Biochemist: The target is the molybdopterin synthase sulfur carrier subunit from Reinekea: MNTITVKFFARLREQSGVDAMDLEIGDMTKLSELIAQLQDQHQDWTILQQKNLMAAVNHSMITDDCLLAAGDEVALFPPVTGG

The starting antibody Fv is: VH: QVQLPESGPRLVKPSETLSLTCSVSGESVTNSDNIWTWIRQHPGKGLEWIGNIYHDGSTHYSPSLKTRLTISIDTSKNQFYLRLNSATAADTAVYYCARFNTNLGVTGTSHYGMDVWGQGTTVTVSS VL: DIVMTQSPLSLPVTPGEPASISCRSSQSIEYLFGALYLDWYLQKPGQSPQLLIYLGSNRASGVPDRFSGSGSGTYFTLKISRVEAEDVGVYYCMQRFEDPWTFGQGTKVEIK

Backbone model:
């Protein structure tokens, strides 16, 4: 099993009350699938449901889907004003 | 292993309340990985989503049924319920309960989605 | 509500041949990084629906690899590379991008 860390920032952290969580994922799990899991589990986190949510993996901004590996850190945050 | 038998009256009179029970075995209704779902299928027709209840008791309802619909959960009996008030003949259908699994990390299985369904129970609304 | 439209509604097949079912949504059901909030179900005669494909292209456990899902935006396809007799039934696409969750009308696959 692969363990990854998901961190929540800005208004998403405030809305959720969660700074970070560890998640178990299967082999060949993509970032898009992880995000879908979180969205399905946290329907009341309306910022998480936004179309323009941003993500970084291991401190690098992500614009295309990618496979996740054990020990990866995924950061999720809403878009910043002026960005 | 996980089973979701539906139960309740098969005949309901117009204007009365349609009430169904989904009995969950093999896991707890409080499992935060799961969304508990009601689906129905009208005679000779396709599938229609009725609504969801989450482990924390929050609910999402089909807008077409929302004013008559209550979905609830009883953690002590490990069951969740469908109540549809003011039944009409249009509510005649096979009713299914289902588990929506939201956990991608289950070893040896990738059952994300409505992976467990009850066998279905037919409810006829008629005089 | 997002309307899901399947084609064809009836699909007679010969065992051993490929089959293809399309599903179109009235608006995009694609999310971040191409995630498709589209699942496929098969309802065999006299049975409850069973999950085949989740999130557009992922096979559920125990589903044979002759089934594949694909698509993007508003157009999605379920393919069966070599149809077997056990594949008969009604196939449904379902979107869960937003409430209410909605199904296509169903595609009845049967042996001719």
């Amino acid at each position: 099993m692969n363990t990854i860390t998901v961190k929540f920032f800005a208004r998403l952290r405030e809305q959720s009350g969660v700074d970070a969580m560890d998640l178990e994922i299967g082999d060949m799990t993509k970032l898009s699938e992880l995000i879908a899991q979180l969205q399905d589990q946290h329907q009341d986190w309306t910022i998480l449901q936004q179309k323009n949510l941003m993500a970084a993996v291991n401190h690098s901004m992500i614009t295309d889907d990618c496979l996740l590996a054990a020990g990866d850190e995924v950061a999720l945050f809403p878009p910043v004003t002026g960005g | 292993q996980v089973q979701l038998p539906e139960s309740g009256p098969r005949l309901v009179k117009p204007s009365e309340t349609l009430s169904l029970t989904c009995s969950v075995s093999g896991e707890s209704v409080t499992n935060s990985d799961n969304i508990w779902t009601w689906i129905r299928q009208h005679p000779g027709k396709g599938l229609e989503w009725i609504g969801n209840i989450y482990h924390d008791g929050s609910t999402h309802y089909s807008p077409s049924l929302k004013t008559r619909l209550t979905i609830s959960i009883d953690t002590s009996k490990n069951q969740f319920y469908l109540r549809l008030n003011s039944a009409t003949a249009a509510d005649t259908a096979v009713y299914y309960c289902a588990r929506f699994n939201t956990n991608l990390g289950v070893t040896g299985t990738s059952h994300y989605g409505m992976d467990v369904w009850g066998q279905g129970t037919t409810v006829t609304v008629s005089s | 509500d997002i309307v899901m439209t399947q084609s064809p509604l009836s699909l007679p097949v010969t065992p051993g041949e490929p089959a293809s079912i399309s599903c179109r949504s009235s608006q995009s059901i694609e999310y971040l990084f191409g995630a498709l909030y589209l699942d496929w179900y098969l309802q065999k005669p006299g049975q409850s629906p069973q999950l085949l494909i989740y999130l557009g292209s992922n096979r559920a456990s125990g589903v044979p690899d002759r089934f594949s899902g694909s698509g993007s935006g508003t157009y999605f396809t379920l393919k069966i590379s070599r149809v077997e007799a056990e594949d008969v039934g009604v196939y449904y696409c379902m979107q869960r991008f937003e409430d209410p969750w909605t199904f296509g009308q169903g595609t009845k696959v049967e042996i001719k």

Structural biologist: None of these binders has been made or tested; structures and binding effects alike are predictions.

Biochemist: With each chain numbered sequentially, heavy marked H:, light L: and the target unprefixed, how does L:L55V change binding?

Structural biologist: It sharply erodes predicted binding, so the starting design remains the baseline. The leucine rests against E33 and A36 on a target helix. Shorter valine may not reach them, but the variant has no reliably modelled complex to show the cause.

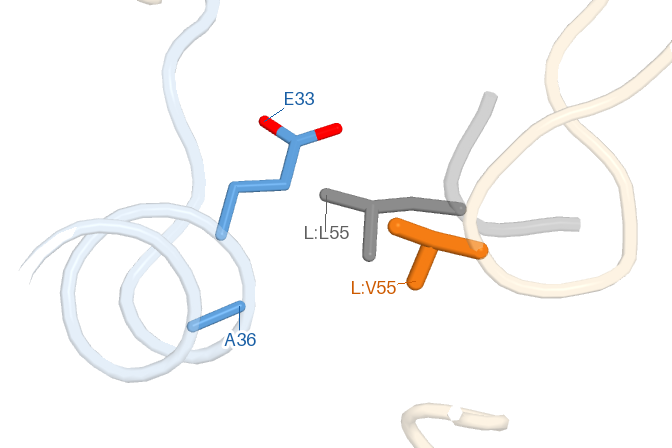
L:L55V beside E33 and A36, with the old side chain gray, the new one orange and target residues blue. Dashes in these pictures mark polar contacts in a single prediction; a bond that most other predictions lack is treated as absent in the text.

Biochemist: Is binding preserved in L:L32R/L:Y37K?

Structural biologist: Preserved and greatly improved, in the prediction, so this becomes the baseline. L:R32 trades leucine's contact with L53 for one with N52 and a backbone hydrogen bond to K51. L:K37 keeps tyrosine's A36 contact and Q39 hydrogen bond, adding a salt bridge to D40. That charge pairing plausibly helps, though this design cannot separate the substitutions.

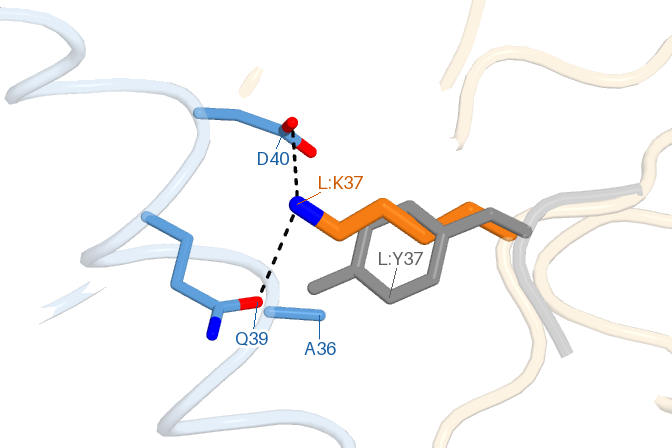
L:Y37K with target residues A36, Q39 and D40.

Biochemist: Is H:Y112W something I'd regret ordering?

Structural biologist: Probably; predicted binding gets worse. Tryptophan keeps the hydrogen bond to D40 but loses those tyrosine makes to the A36 and Q37 backbone. H:T102 and H:L104 also lose backbone hydrogen bonds, suggesting that the bigger ring unsettles CDR-H3.

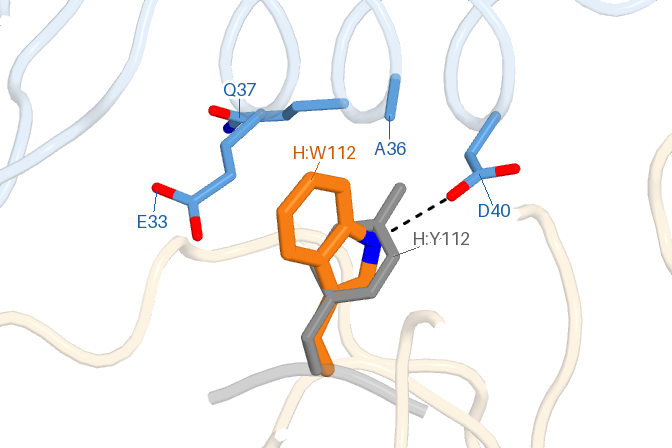
H:Y112W with target residues E33, A36, Q37 and D40.

Biochemist: Does H:T107R/L:R32G disrupt association?

Structural biologist: No, modelled association is about the same, and the baseline stays. Neither residue at H:107 engages the target steadily, while L:G32 gives up the K51 hydrogen bond and N52 contact. That hints that L:K37 supplies most of the earlier gain.

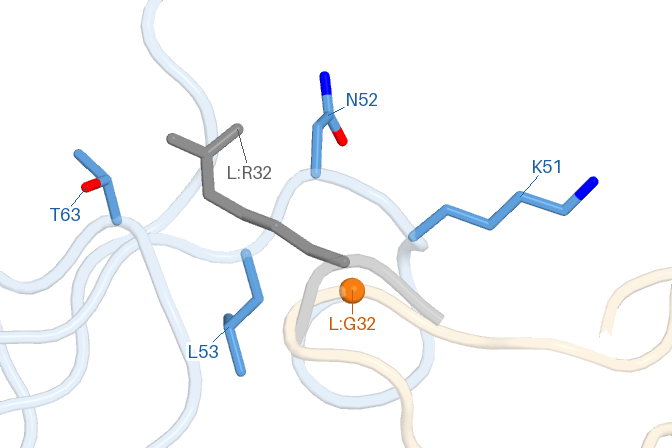
L:R32G with target residues K51, N52, L53 and T63.

Biochemist: Does L:A35I retain, exceed or fall short of the baseline's binding?

Structural biologist: It is predicted to exceed it, and is carried forward. Alanine touches only S32, whereas isoleucine also reaches the target's I35 and A36. Broader hydrophobic contact with the helix seems to outweigh the E33 contacts lost by L:L55 and L:N58.

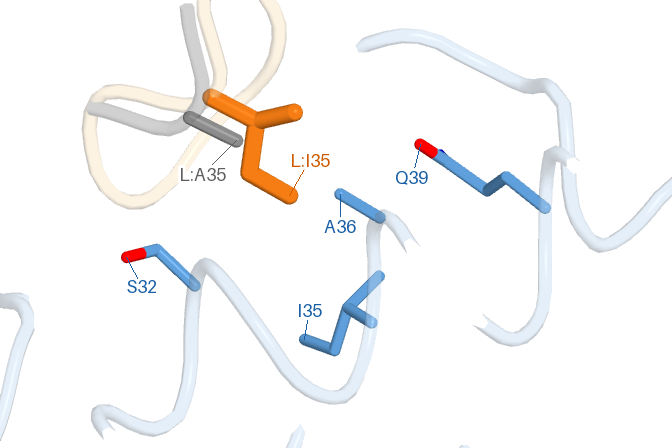
L:A35I with target residues S32, I35, A36 and Q39.

Biochemist: Briefly, how does H:H60N/L:K37Y change binding?

Structural biologist: It erodes computed binding severely. Histidine lies against Q43, which asparagine only grazes. Tyrosine at L:37 still meets A36 and Q39 but, being neutral, forfeits the D40 salt bridge. Either loss could contribute.

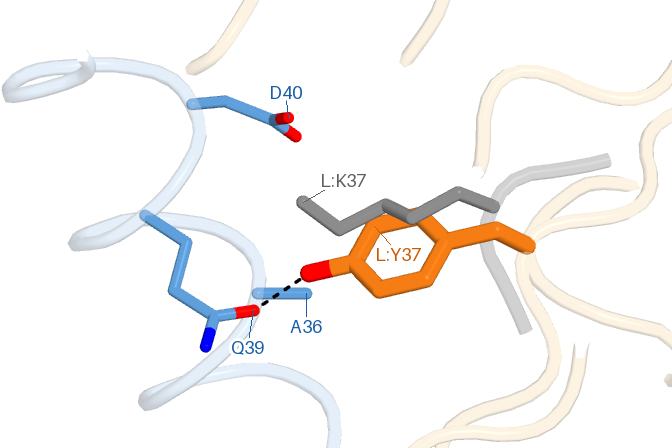
L:K37Y beside target residues A36, Q39 and D40.

Biochemist: Does H:G105I/L:S28D preserve binding?

Structural biologist: Yes, and it improves the prediction, making this the baseline. H:I105 keeps glycine's backbone hydrogen bond to G26, adds others to T29 and Q37, and nestles among L23, I25, T29, E33, L34 and Q37. L:D28 forms a salt bridge with K51, which serine hardly reaches. Both the filled, partly hydrophobic patch and the charge pair may help.

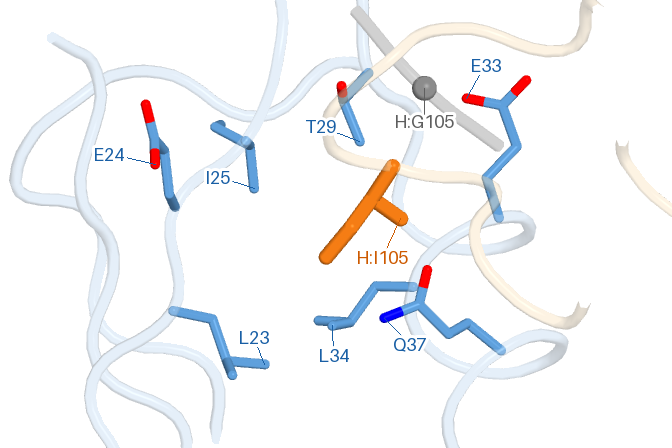
H:G105I among target residues L23, I25, T29, E33, L34 and Q37, with the old binder laid onto the new pose.

Biochemist: Would I regret ordering H:T102Q/L:K37Y?

Structural biologist: Probably; expected binding is far worse. Glutamine, like threonine, sits against D40 and Q41, with its hydrogen bond going to the Q41 backbone. Tyrosine again removes the D40 salt bridge, the likelier cause, although H:Y54 also loses its hold on D40 and Q41.

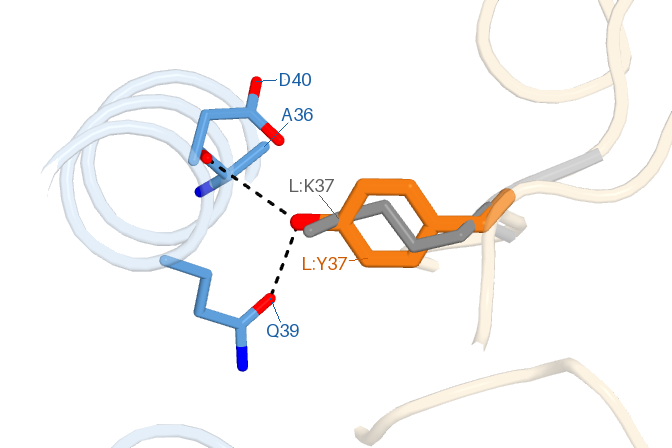
L:K37Y near target residues A36, Q39 and D40.

Biochemist: Does H:I105L disrupt association?

Structural biologist: No, predicted association is essentially unaffected, and isoleucine stays. Leucine keeps the backbone hydrogen bonds and all the packing except against T29, so this patch appears to accept either branched shape.

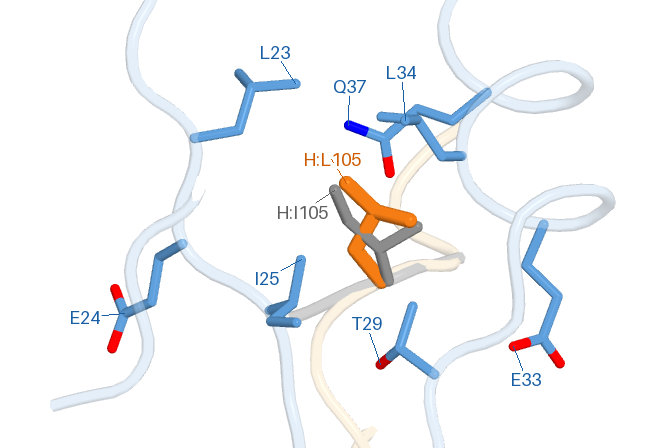
H:I105L among target residues L23, I25, T29, E33, L34 and Q37.

Biochemist: Does L:K37G match, beat or fall short of the baseline?

Structural biologist: It falls far short in predicted binding. Glycine loses the A36 contact, the Q39 hydrogen bond and the D40 salt bridge. This lone substitution shows that the lysine matters; since the tyrosine designs keep A36 and Q39 yet also fare badly, its charge is probably central.

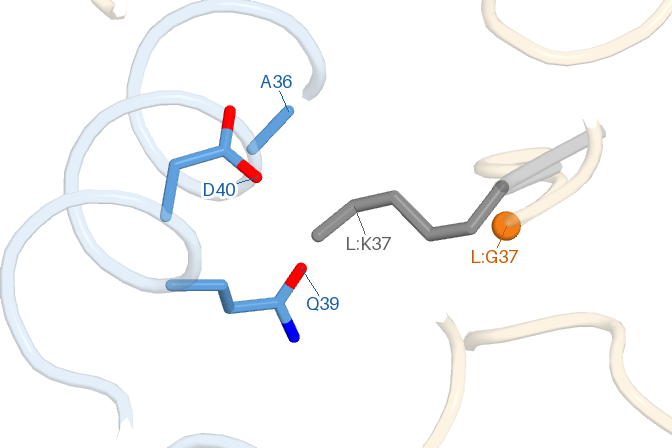
L:K37G with target residues A36, Q39 and D40.

Biochemist: What does H:T109L do to binding?

Structural biologist: It leaves computed binding about as is, and is not kept. Neither side chain makes lasting contact with the target, so the added hydrophobic surface presumably goes unused.

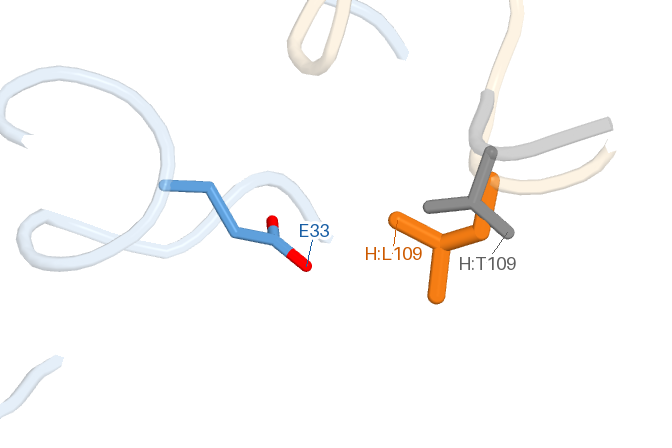
H:T109L with target residue E33.

Biochemist: Is binding preserved in H:Y112W/L:K37Y?

Structural biologist: No, it is predicted to drop steeply. D40 loses both its hydrogen bond from H:Y112 and its salt bridge with L:K37, and tryptophan merely brushes it. New hydrogen bonds from L:Y31 and L:R32 apparently cannot compensate.

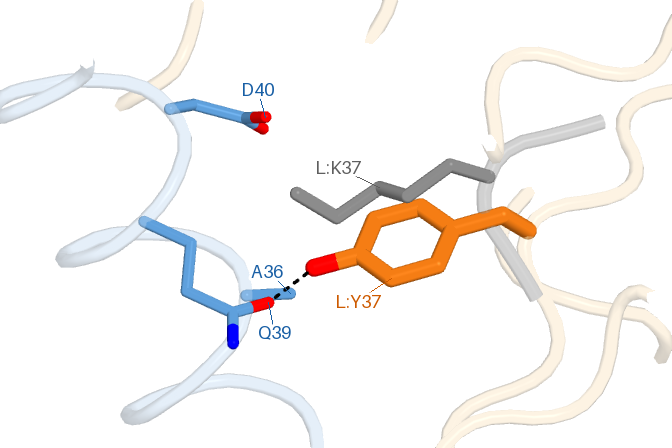
L:K37Y alongside target residues A36, Q39 and D40.

Biochemist: Would ordering H:S58D be a mistake, binding-wise?

Structural biologist: Not really; modelled binding hardly changes, and the baseline stands. Serine scarcely meets D44, and aspartate puts a like charge near it. H:H60 loses its D44 hydrogen bond too, so that target residue seems to matter little.

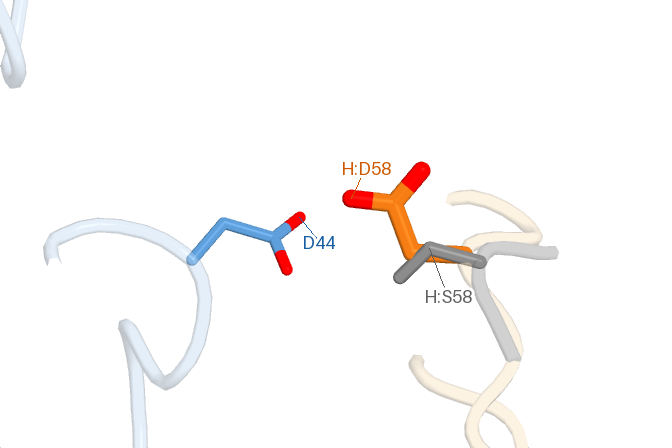
H:S58D with target residue D44.

Biochemist: Does H:F100Y/H:N103R disrupt association?

Structural biologist: No, association is predicted to stay level, and neither is kept. Tyrosine's hydroxyl adds a hydrogen bond to D40, which phenylalanine only skims, while H:103 stays marginal to Q37. D40 may already have enough partners, or H:I105 losing contact with I25 may offset a gain.

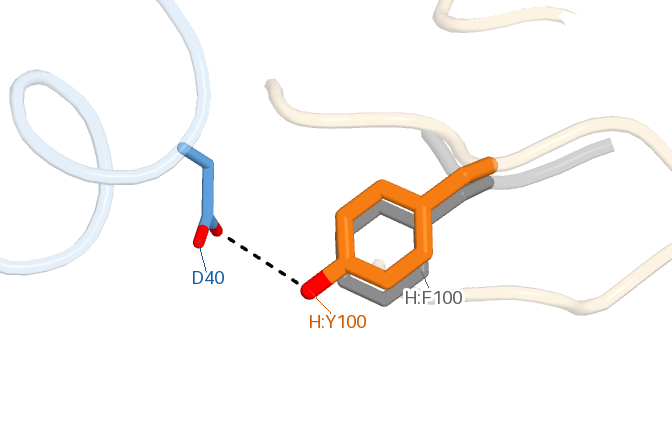
H:F100Y with target residue D40.

Biochemist: Does H:S58T retain, exceed or fall short of the baseline's binding?

Structural biologist: It retains it in the prediction, so serine stays. Both small hydroxyl side chains make only glancing contact with D44, and the extra methyl finds no new partner.

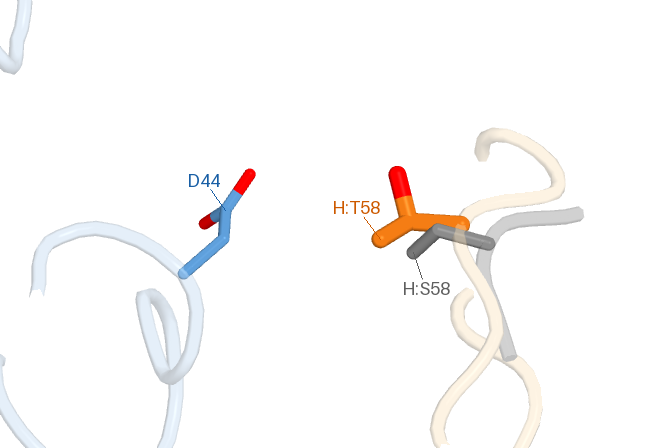
H:S58T with target residue D44.

Biochemist: How does H:N103E/L:D28Y change binding?

Structural biologist: It erodes predicted binding. Glutamate, like asparagine, hardly reaches Q37. Tyrosine abandons the K51 salt bridge, and L:E30 loses its backbone hydrogen bond to K51. Releasing that lysine is a plausible cause, though the new negative charge at H:103 could also contribute.

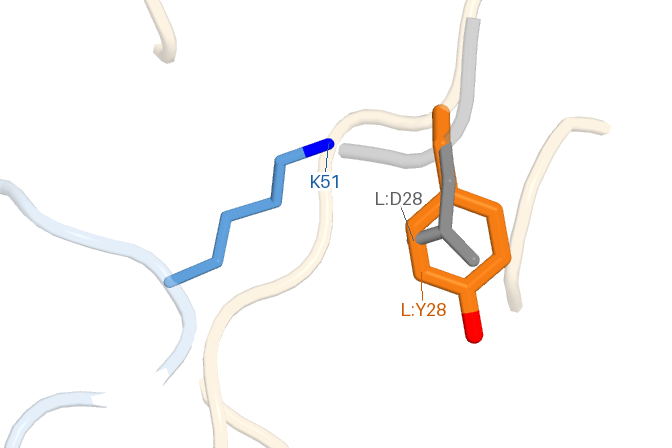
L:D28Y with target residue K51.

Biochemist: Which design is best overall?

Structural biologist: The one carrying H:G105I/L:S28D/L:L32R/L:A35I/L:Y37K, predicted to bind far better than the start, with a confidently modelled interface: VH: QVQLPESGPRLVKPSETLSLTCSVSGESVTNSDNIWTWIRQHPGKGLEWIGNIYHDGSTHYSPSLKTRLTISIDTSKNQFYLRLNSATAADTAVYYCARFNTNLIVTGTSHYGMDVWGQGTTVTVSS VL: DIVMTQSPLSLPVTPGEPASISCRSSQDIEYRFGILKLDWYLQKPGQSPQLLIYLGSNRASGVPDRFSGSGSGTYFTLKISRVEAEDVGVYYCMQRFEDPWTFGQGTKVEIK

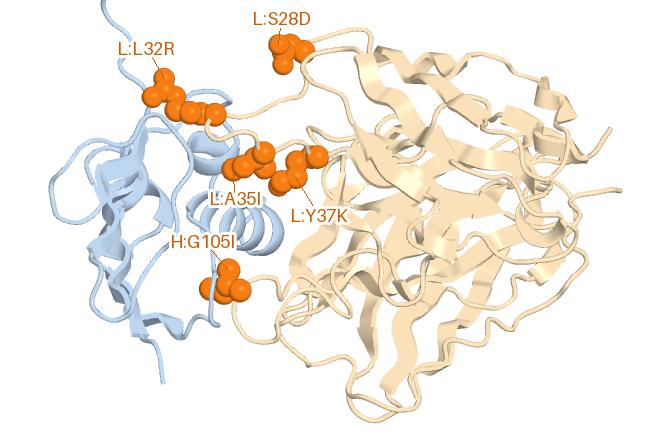
The whole final complex, with the target pale blue, the binder pale orange and side chains that differ from the start as orange spheres.

Biochemist: What does this target want from a binder?

Structural biologist: The predictions most clearly favor lysine at L:37, hydrogen bonding to Q39 and pairing with D40, which H:Y112 and L:R96 also hold. They favor aliphatic bulk against the same helix: isoleucine at L:35, and isoleucine or leucine at H:105. Aspartate at L:28, facing K51, also looks useful, though its benefit is not separated from that of H:I105. L:Y31 and L:F33 supply broad aromatic contact, but no design varies them.

The predictions argue against glycine or tyrosine at L:37, tryptophan at H:112 and, at least in the starting design, valine at L:55. The substitutions tried at peripheral H:58, H:107 and H:109 offer no expected gain.